How does a small helical protein grip a surface that offers mostly backbone and short side chains? The site on this 2'-5' RNA ligase family protein from Pseudonocardiales consists largely of a helix and an adjoining loop rich in alanine and glycine, with scattered charges. A binder must find enough to hold there while keeping exposed polar groups satisfied. Structures and changes in binding are all computed here, and none was checked by measurement.

The target sequence: MAEAVDARLASAAAEQVRRLRADLASVGLPVPESEPSVRFALANAIPKAVREQLTEDLRLLVLPEVWLATLGSALTSEPALVLAAVPDAELLAAHNRVHDALAGRVRGAAARHLPGQWVPHCPLSRELTRTQLGRAMSALGVVKPLRAKVTAVGITDTRTGTFTPLRGP

The starting minibinder: SDEEDEAEVKRLANVYEDSMDLSTKERKEIMEEIYEVLKKIVEENPGYLPAKAFLRFAGRVIERLS

A model of the two together, with the target as the first chain:
């Protein structure tokens, strides 16, 4: 069971991510069904009081654009192909503001999303074997850096895919 | 070693999670103990980023519980 704080990409960047995912799907590779987003946090649940605090904090925050400039994958046993973002100071500050609201108020916070360990990214695939990762790299055409506006920030229920916006368009 | 520090950071994370139902005072005391252990790990292995990140997190939790 998990709930996440996700920043959804505006339609122009989201369409480009979907095209890259379609290229992967065309050769039988597993792709996410979720909307293109950058995950700021993941926990077992994000309680209502914490969501209310996040809503207030996000109202005051200038959301930075996300510069998705690196094609990569995590060094894990089942890596996923991602577009990694440049972690500039404004993006890291926004991330830190989200975690200020969560710290000490959520259970099971995923360590990889904590400040100091976070590599911002947008998934292109679900988990791939090493052989599939090689196929994924071959299947993609020209991949250009994406400069993405954030259109909404909200809570994703990772089991159902349901997204509850806290700050929308 | 990184392997020993990884194991200790995981143990401390479990101690933190197990404390979540306790009183604010008890949680703060536990997190202060976690903070001191992590501080020693970071002093002796400053390149091991998971300990550094958890130390920062622990400090933030202590502030919230103060």

Initially, the binder's third helix lies across target A103, L114 and P115, while its first helix and the following loop meet target R107 and G108. Each variant edits the incumbent, the best binder so far, and is compared with it.

What does D21W+R60E do? It is predicted to weaken binding greatly. Binder D21, in the loop, loses the acid that paired with target R107, and the third helix now offers an acid where R60 paired with target D100. No reliable pose emerges, and either edit could be responsible.

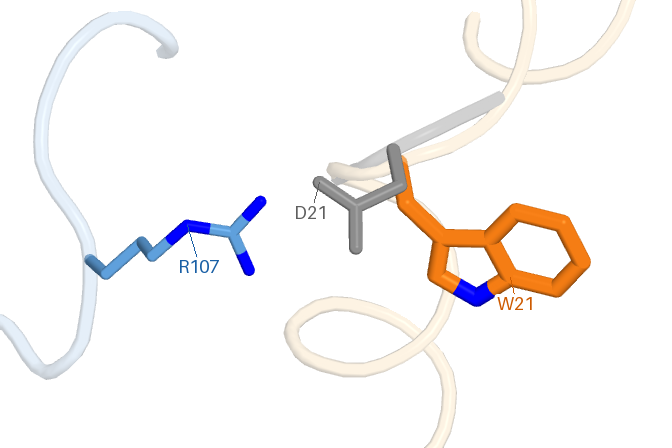
D21W near target R107, overlaid on the earlier pose, with the old side chain gray, the new one orange and target residues blue. The close-ups each come from a single predicted structure, whose polar contacts are dashed; the text goes by what most predictions agree on, which may be fewer bonds.

How does R27K+A53T fare? It is expected to enhance affinity and becomes the incumbent. In the second helix, K27 gives up arginine's hydrogen bond to the target G104 backbone. In the third, T53 rests on target P115 and G116, where alanine met G116 and Q117. The binder shifts, moving E17's hydrogen bond from the backbone of target G108 to that of A111. Neither edit can be credited alone.

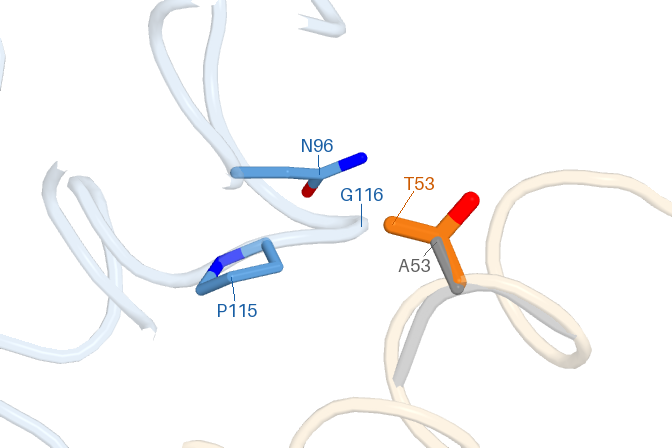
A53T with target N96, P115 and G116, the old binder overlaid on the new pose.

What about F54L, in the third helix? Predicted binding is much weaker. The phenylalanine only grazes target L114 and P115, but leucine makes no lasting contact, and binder E17 slips back to target G108. The ring may help brace the binder's helices.

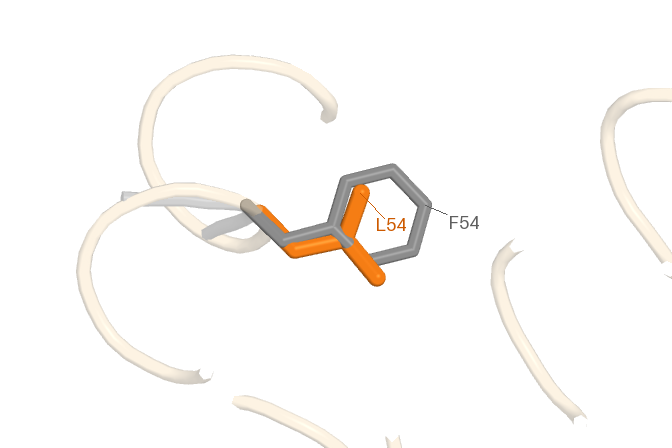
F54L, the old binder overlaid on the new pose, with no target residue close enough to draw.

What follows from Y16L+D21T? The pair is expected to hurt badly. It removes a first-helix ring that brushes target G104, A109 and L114, along with the salt bridge to target R107. The binder finds no convincing placement, and the losses cannot be separated.

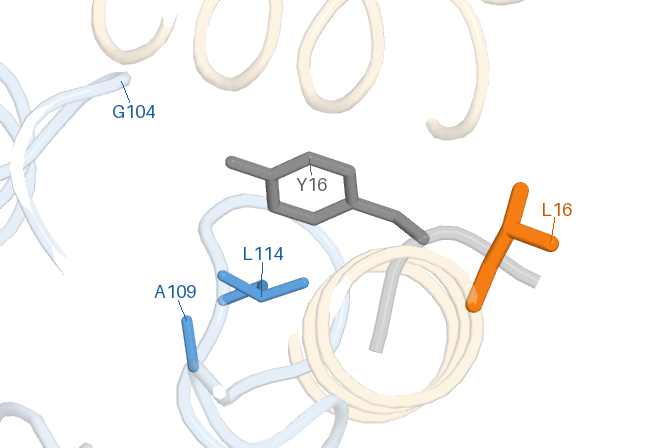
Y16L near target G104, A109 and L114, overlaid on the earlier pose.

Where does E17D+R60H lead? This variant is expected to be a far weaker binder, with no dependable pose. Aspartate may be too short to reach the target A111 backbone as E17 does, and histidine, usually neutral, is a poor substitute for arginine opposite target D100.

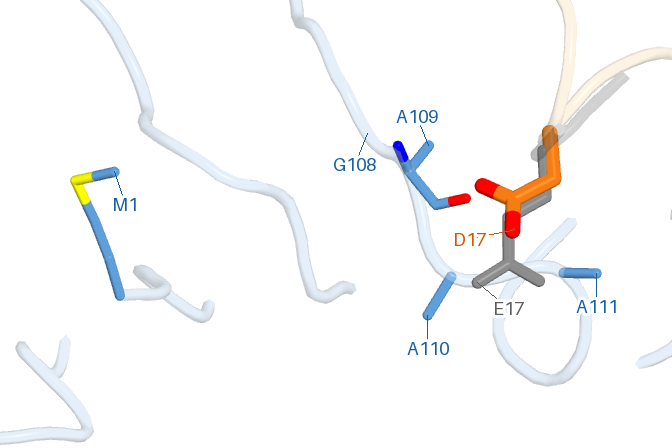
E17D with target M1 and G108 through A111.

And Y16L+E17M+R60E+R64L together? They are predicted to weaken binding sharply, leaving the pose uncertain. Methionine and leucine cannot reproduce the side-chain hydrogen bonds from binder E17 and R64 to the target backbone. The Y16 ring also goes, and E60 may repel target D100.

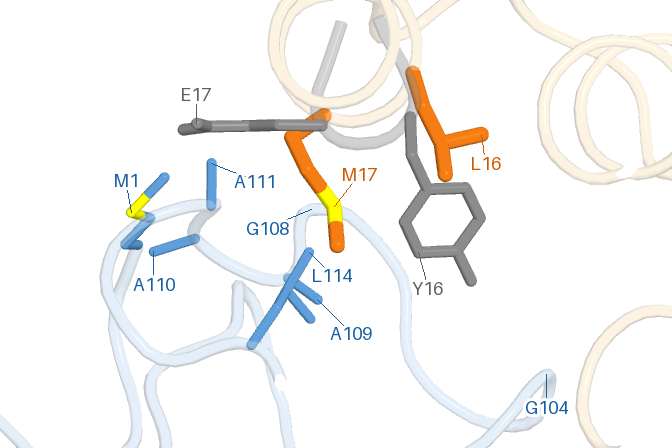
E17M and Y16L near target G104, A111 and L114, overlaid on the earlier pose.

What does E3A do, near the binder's N-terminus? It is expected to reduce affinity greatly. Neither side chain holds on to the target, yet the pose shifts and binder E17 trades target A111 for G108. The contacts do not explain why.

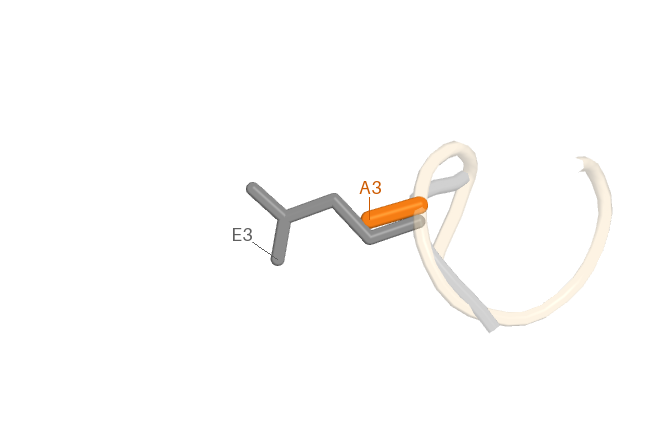
E3A, the old binder overlaid on the new pose, with no target residue near enough to show.

How about E17F? Predicted binding is far weaker. Glutamate lies against target A110 and A111 and accepts a backbone hydrogen bond, which a bulky phenyl ring cannot do. No credible pose remains, suggesting that this first-helix position needs a polar tip that fits the target loop.

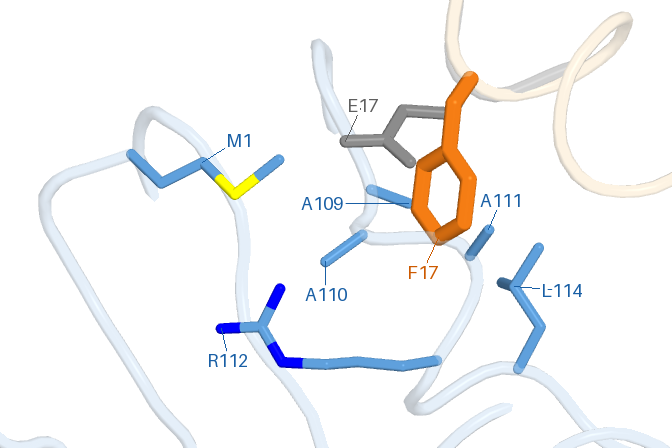
E17F near target A109 through R112, overlaid on the earlier pose.

What happens with R64P, near the end of the third helix? It is expected to hurt severely. Arginine donates hydrogen bonds to the backbone of target D100 and A103. Proline loses touch with the target and may distort its own helix; new contacts elsewhere apparently cannot compensate.

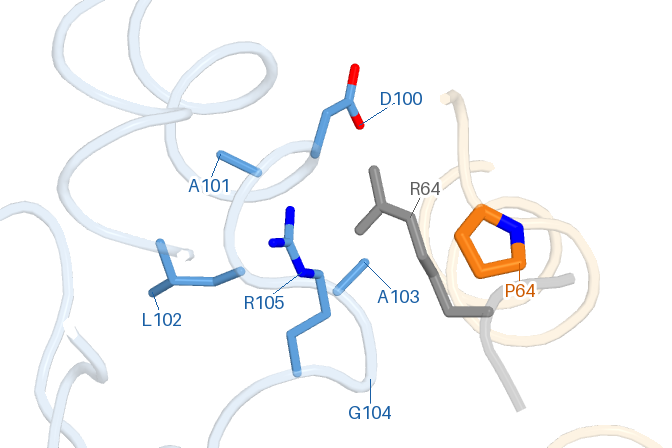
R64P with target D100 through R105.

What does the hydrophobic exchange F57L+V61I bring? It is expected to reduce affinity substantially. The ring of binder F57 spans target H99, A103, L114 and P115, whereas leucine reaches only A103 and P115. I61 adds contact with target G104, but the lost coverage probably matters more.

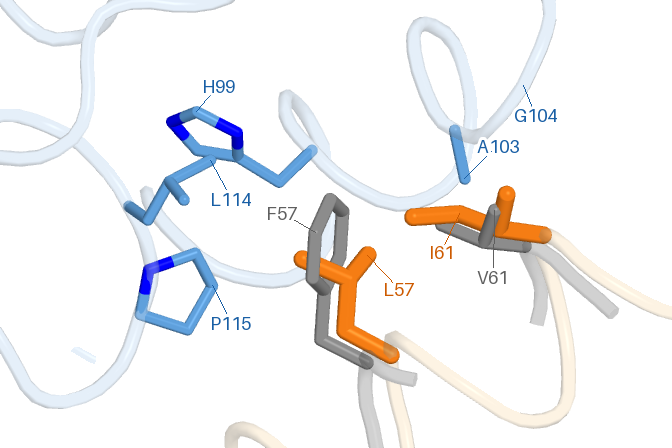
F57L and V61I with target H99, A103, G104, L114 and P115.

How does M20Q, in the first helix, compare? It is predicted to strengthen binding and is carried forward. Glutamine keeps methionine's packing against target R107 and G108, while adding a hydrogen bond to target N44 and, through a backbone group, to R107. An amide of similar length seems to suit this polar edge.

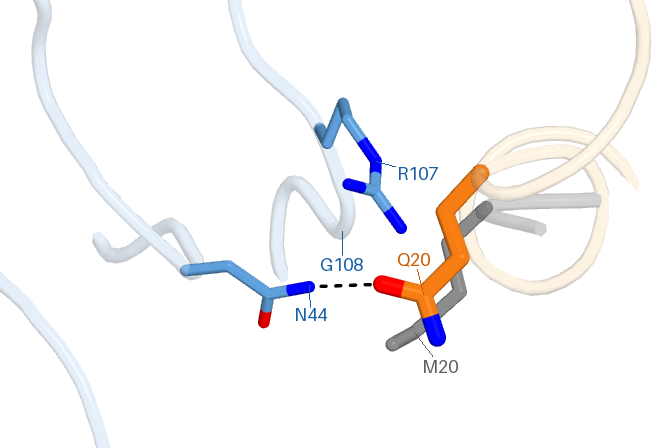
M20Q with target N44, R107 and G108.

What comes of P50D+R56E? The variant is expected to be a much weaker binder. D50 still touches target G116, as proline did, but E56 abandons the salt bridge to target D100. Charge reversal is a plausible cause, though losing proline could also unsettle the third helix.

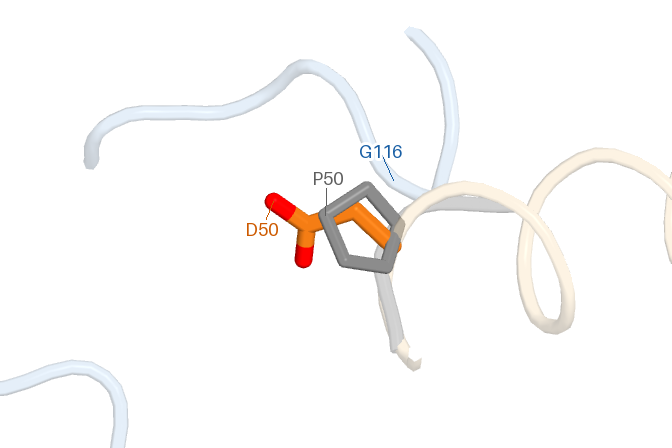
P50D with target G116.

What about Y16H+Q20H+F54V+R64I? Predicted binding is much weaker. The hydrogen bonds of binder Y16, Q20 and R64 disappear, as does F54's packing on target L114. The binder adopts a different pose, with V54 skimming target T70, A85 and P87, so no single edit can be blamed.

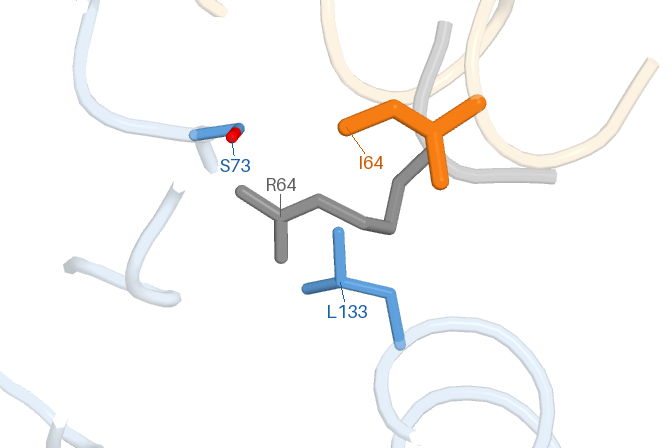
R64I near target S73 and L133, the old binder overlaid on the new pose.

How does D21W+F54K turn out? It is expected to hurt greatly, and no trustworthy pose is found. The salt bridge to target R107 goes, while a charged lysine replaces the ring beside hydrophobic target L114. Either could be costly.

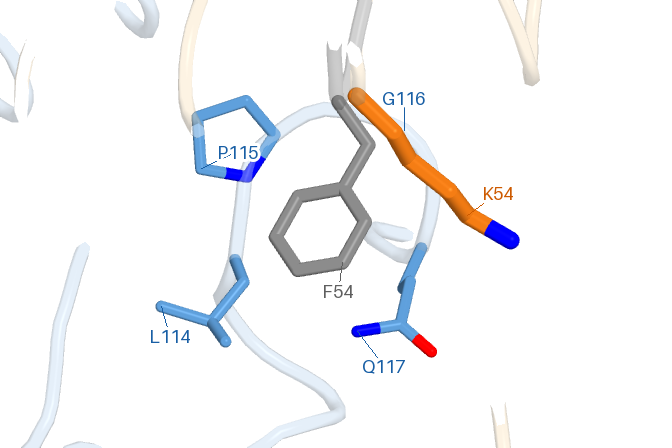
F54K with target L114 through Q117.

What does R60K change? Predicted binding is about the same, and the incumbent stays. In this incumbent, arginine only brushes target D100 and A103, while lysine packs against them. Keeping a long, positive side chain may be enough.

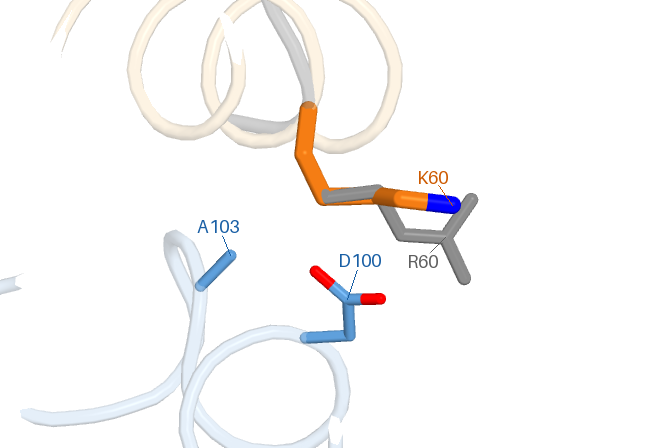
R60K with target D100 and A103.

And R56Y, a turn earlier on that helix? It is predicted to weaken binding. Neutral tyrosine merely grazes target D100, where arginine formed a salt bridge, and some first-helix contacts also fade. The charge appears useful here.

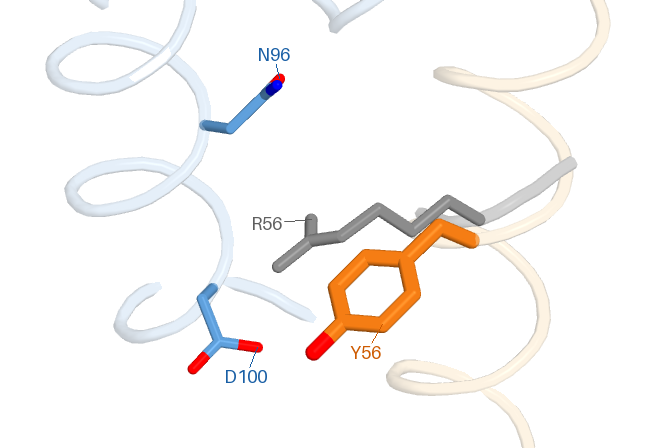
R56Y with target N96 and D100.

What results from E8V+V9L+T53N+F57Y? This combination is expected to help and becomes the incumbent. N53 gains a hydrogen bond to target N96 while still meeting P115, and Y57 covers the same patch as phenylalanine. In the first helix, position 8 stays clear of the target and L9 lightly touches target G116 and Q117. The new hydrogen bond may contribute, but no variant isolates it.

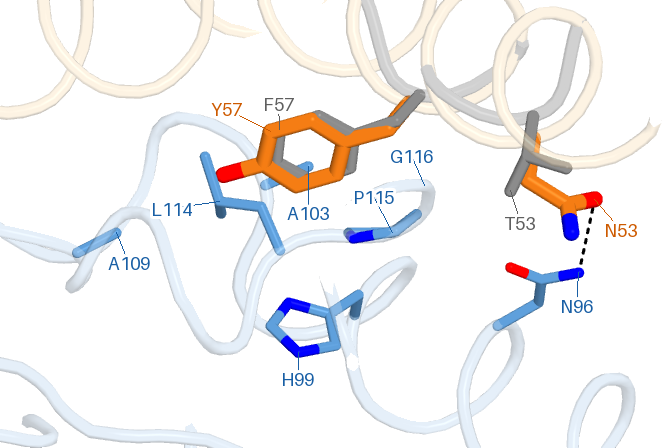
F57Y and T53N with target N96, H99, A103, L114 and P115.

How does F54L behave in this background? It is expected to reduce affinity sharply. Leucine skims target P115 and Q117 instead of L114 and P115, and binder Q20 loses its hydrogen bond to target N44. That distant effect again suggests a bracing role for the ring.

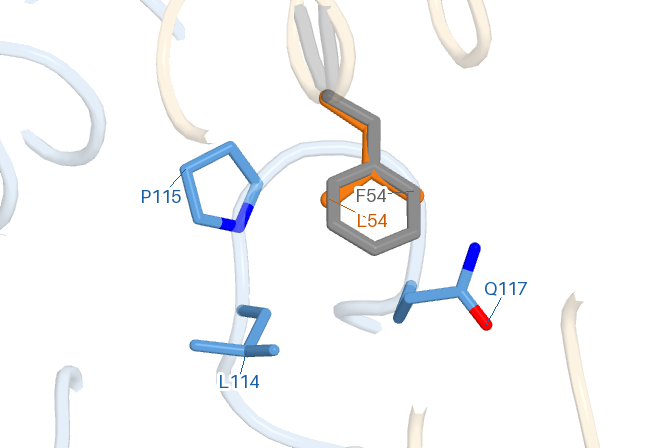
F54L with target L114, P115 and Q117.

What about R64N? It is expected to leave affinity roughly unchanged, so R64 stays. Asparagine keeps the hydrogen bond to the target A103 backbone but not to D100. It also removes a positive charge near target R105, which may offset the lost contacts.

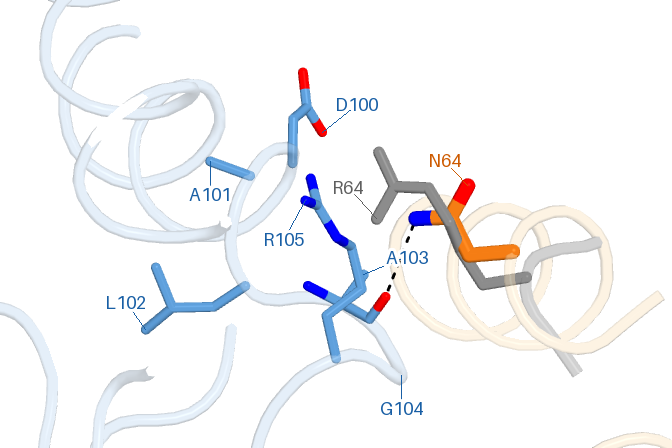
R64N with target D100 through R105.

The best design carries E8V+V9L+M20Q+R27K+T53N+F57Y, where T53N builds on the earlier A53T. Its modelled interface is confident, and it is expected to be a far stronger binder than the start.

Its sequence: SDEEDEAVLKRLANVYEDSQDLSTKEKKEIMEEIYEVLKKIVEENPGYLPAKNFLRYAGRVIERLS

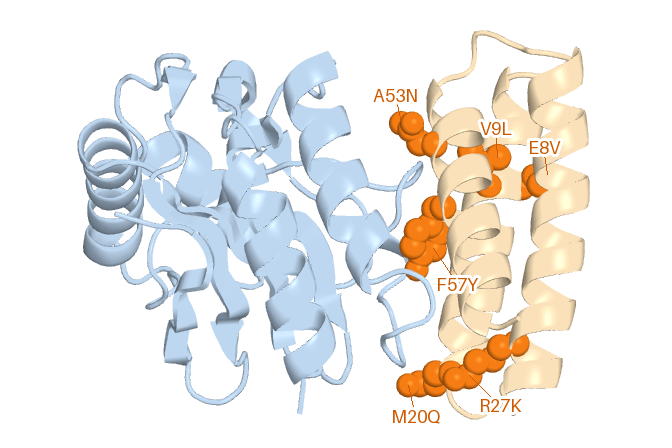
The final complex, with the target pale blue, the binder pale orange and side chains differing from the start as orange spheres.

So what does this target want? The predictions favor an aromatic ring at binder position 57, over target H99, A103, L114 and P115, with F54 retained nearby. Around it they favor polar partners: E17 for the target A111 backbone, Q20 for target N44 and R107, and arginine or asparagine at 64 for the target A103 backbone. Target D100 appears to suit arginine at 56 and arginine or lysine at 60. D21 opposite target R107 and N53 opposite target N96 look useful, although those positions were only edited alongside others.

The predictions argue against shrinking the aromatic rings, placing acids opposite target D100, replacing E17 with a hydrophobic ring or putting proline at 64. Even a residue away from the interface, such as binder E3, deserves a check of the whole pose when edited.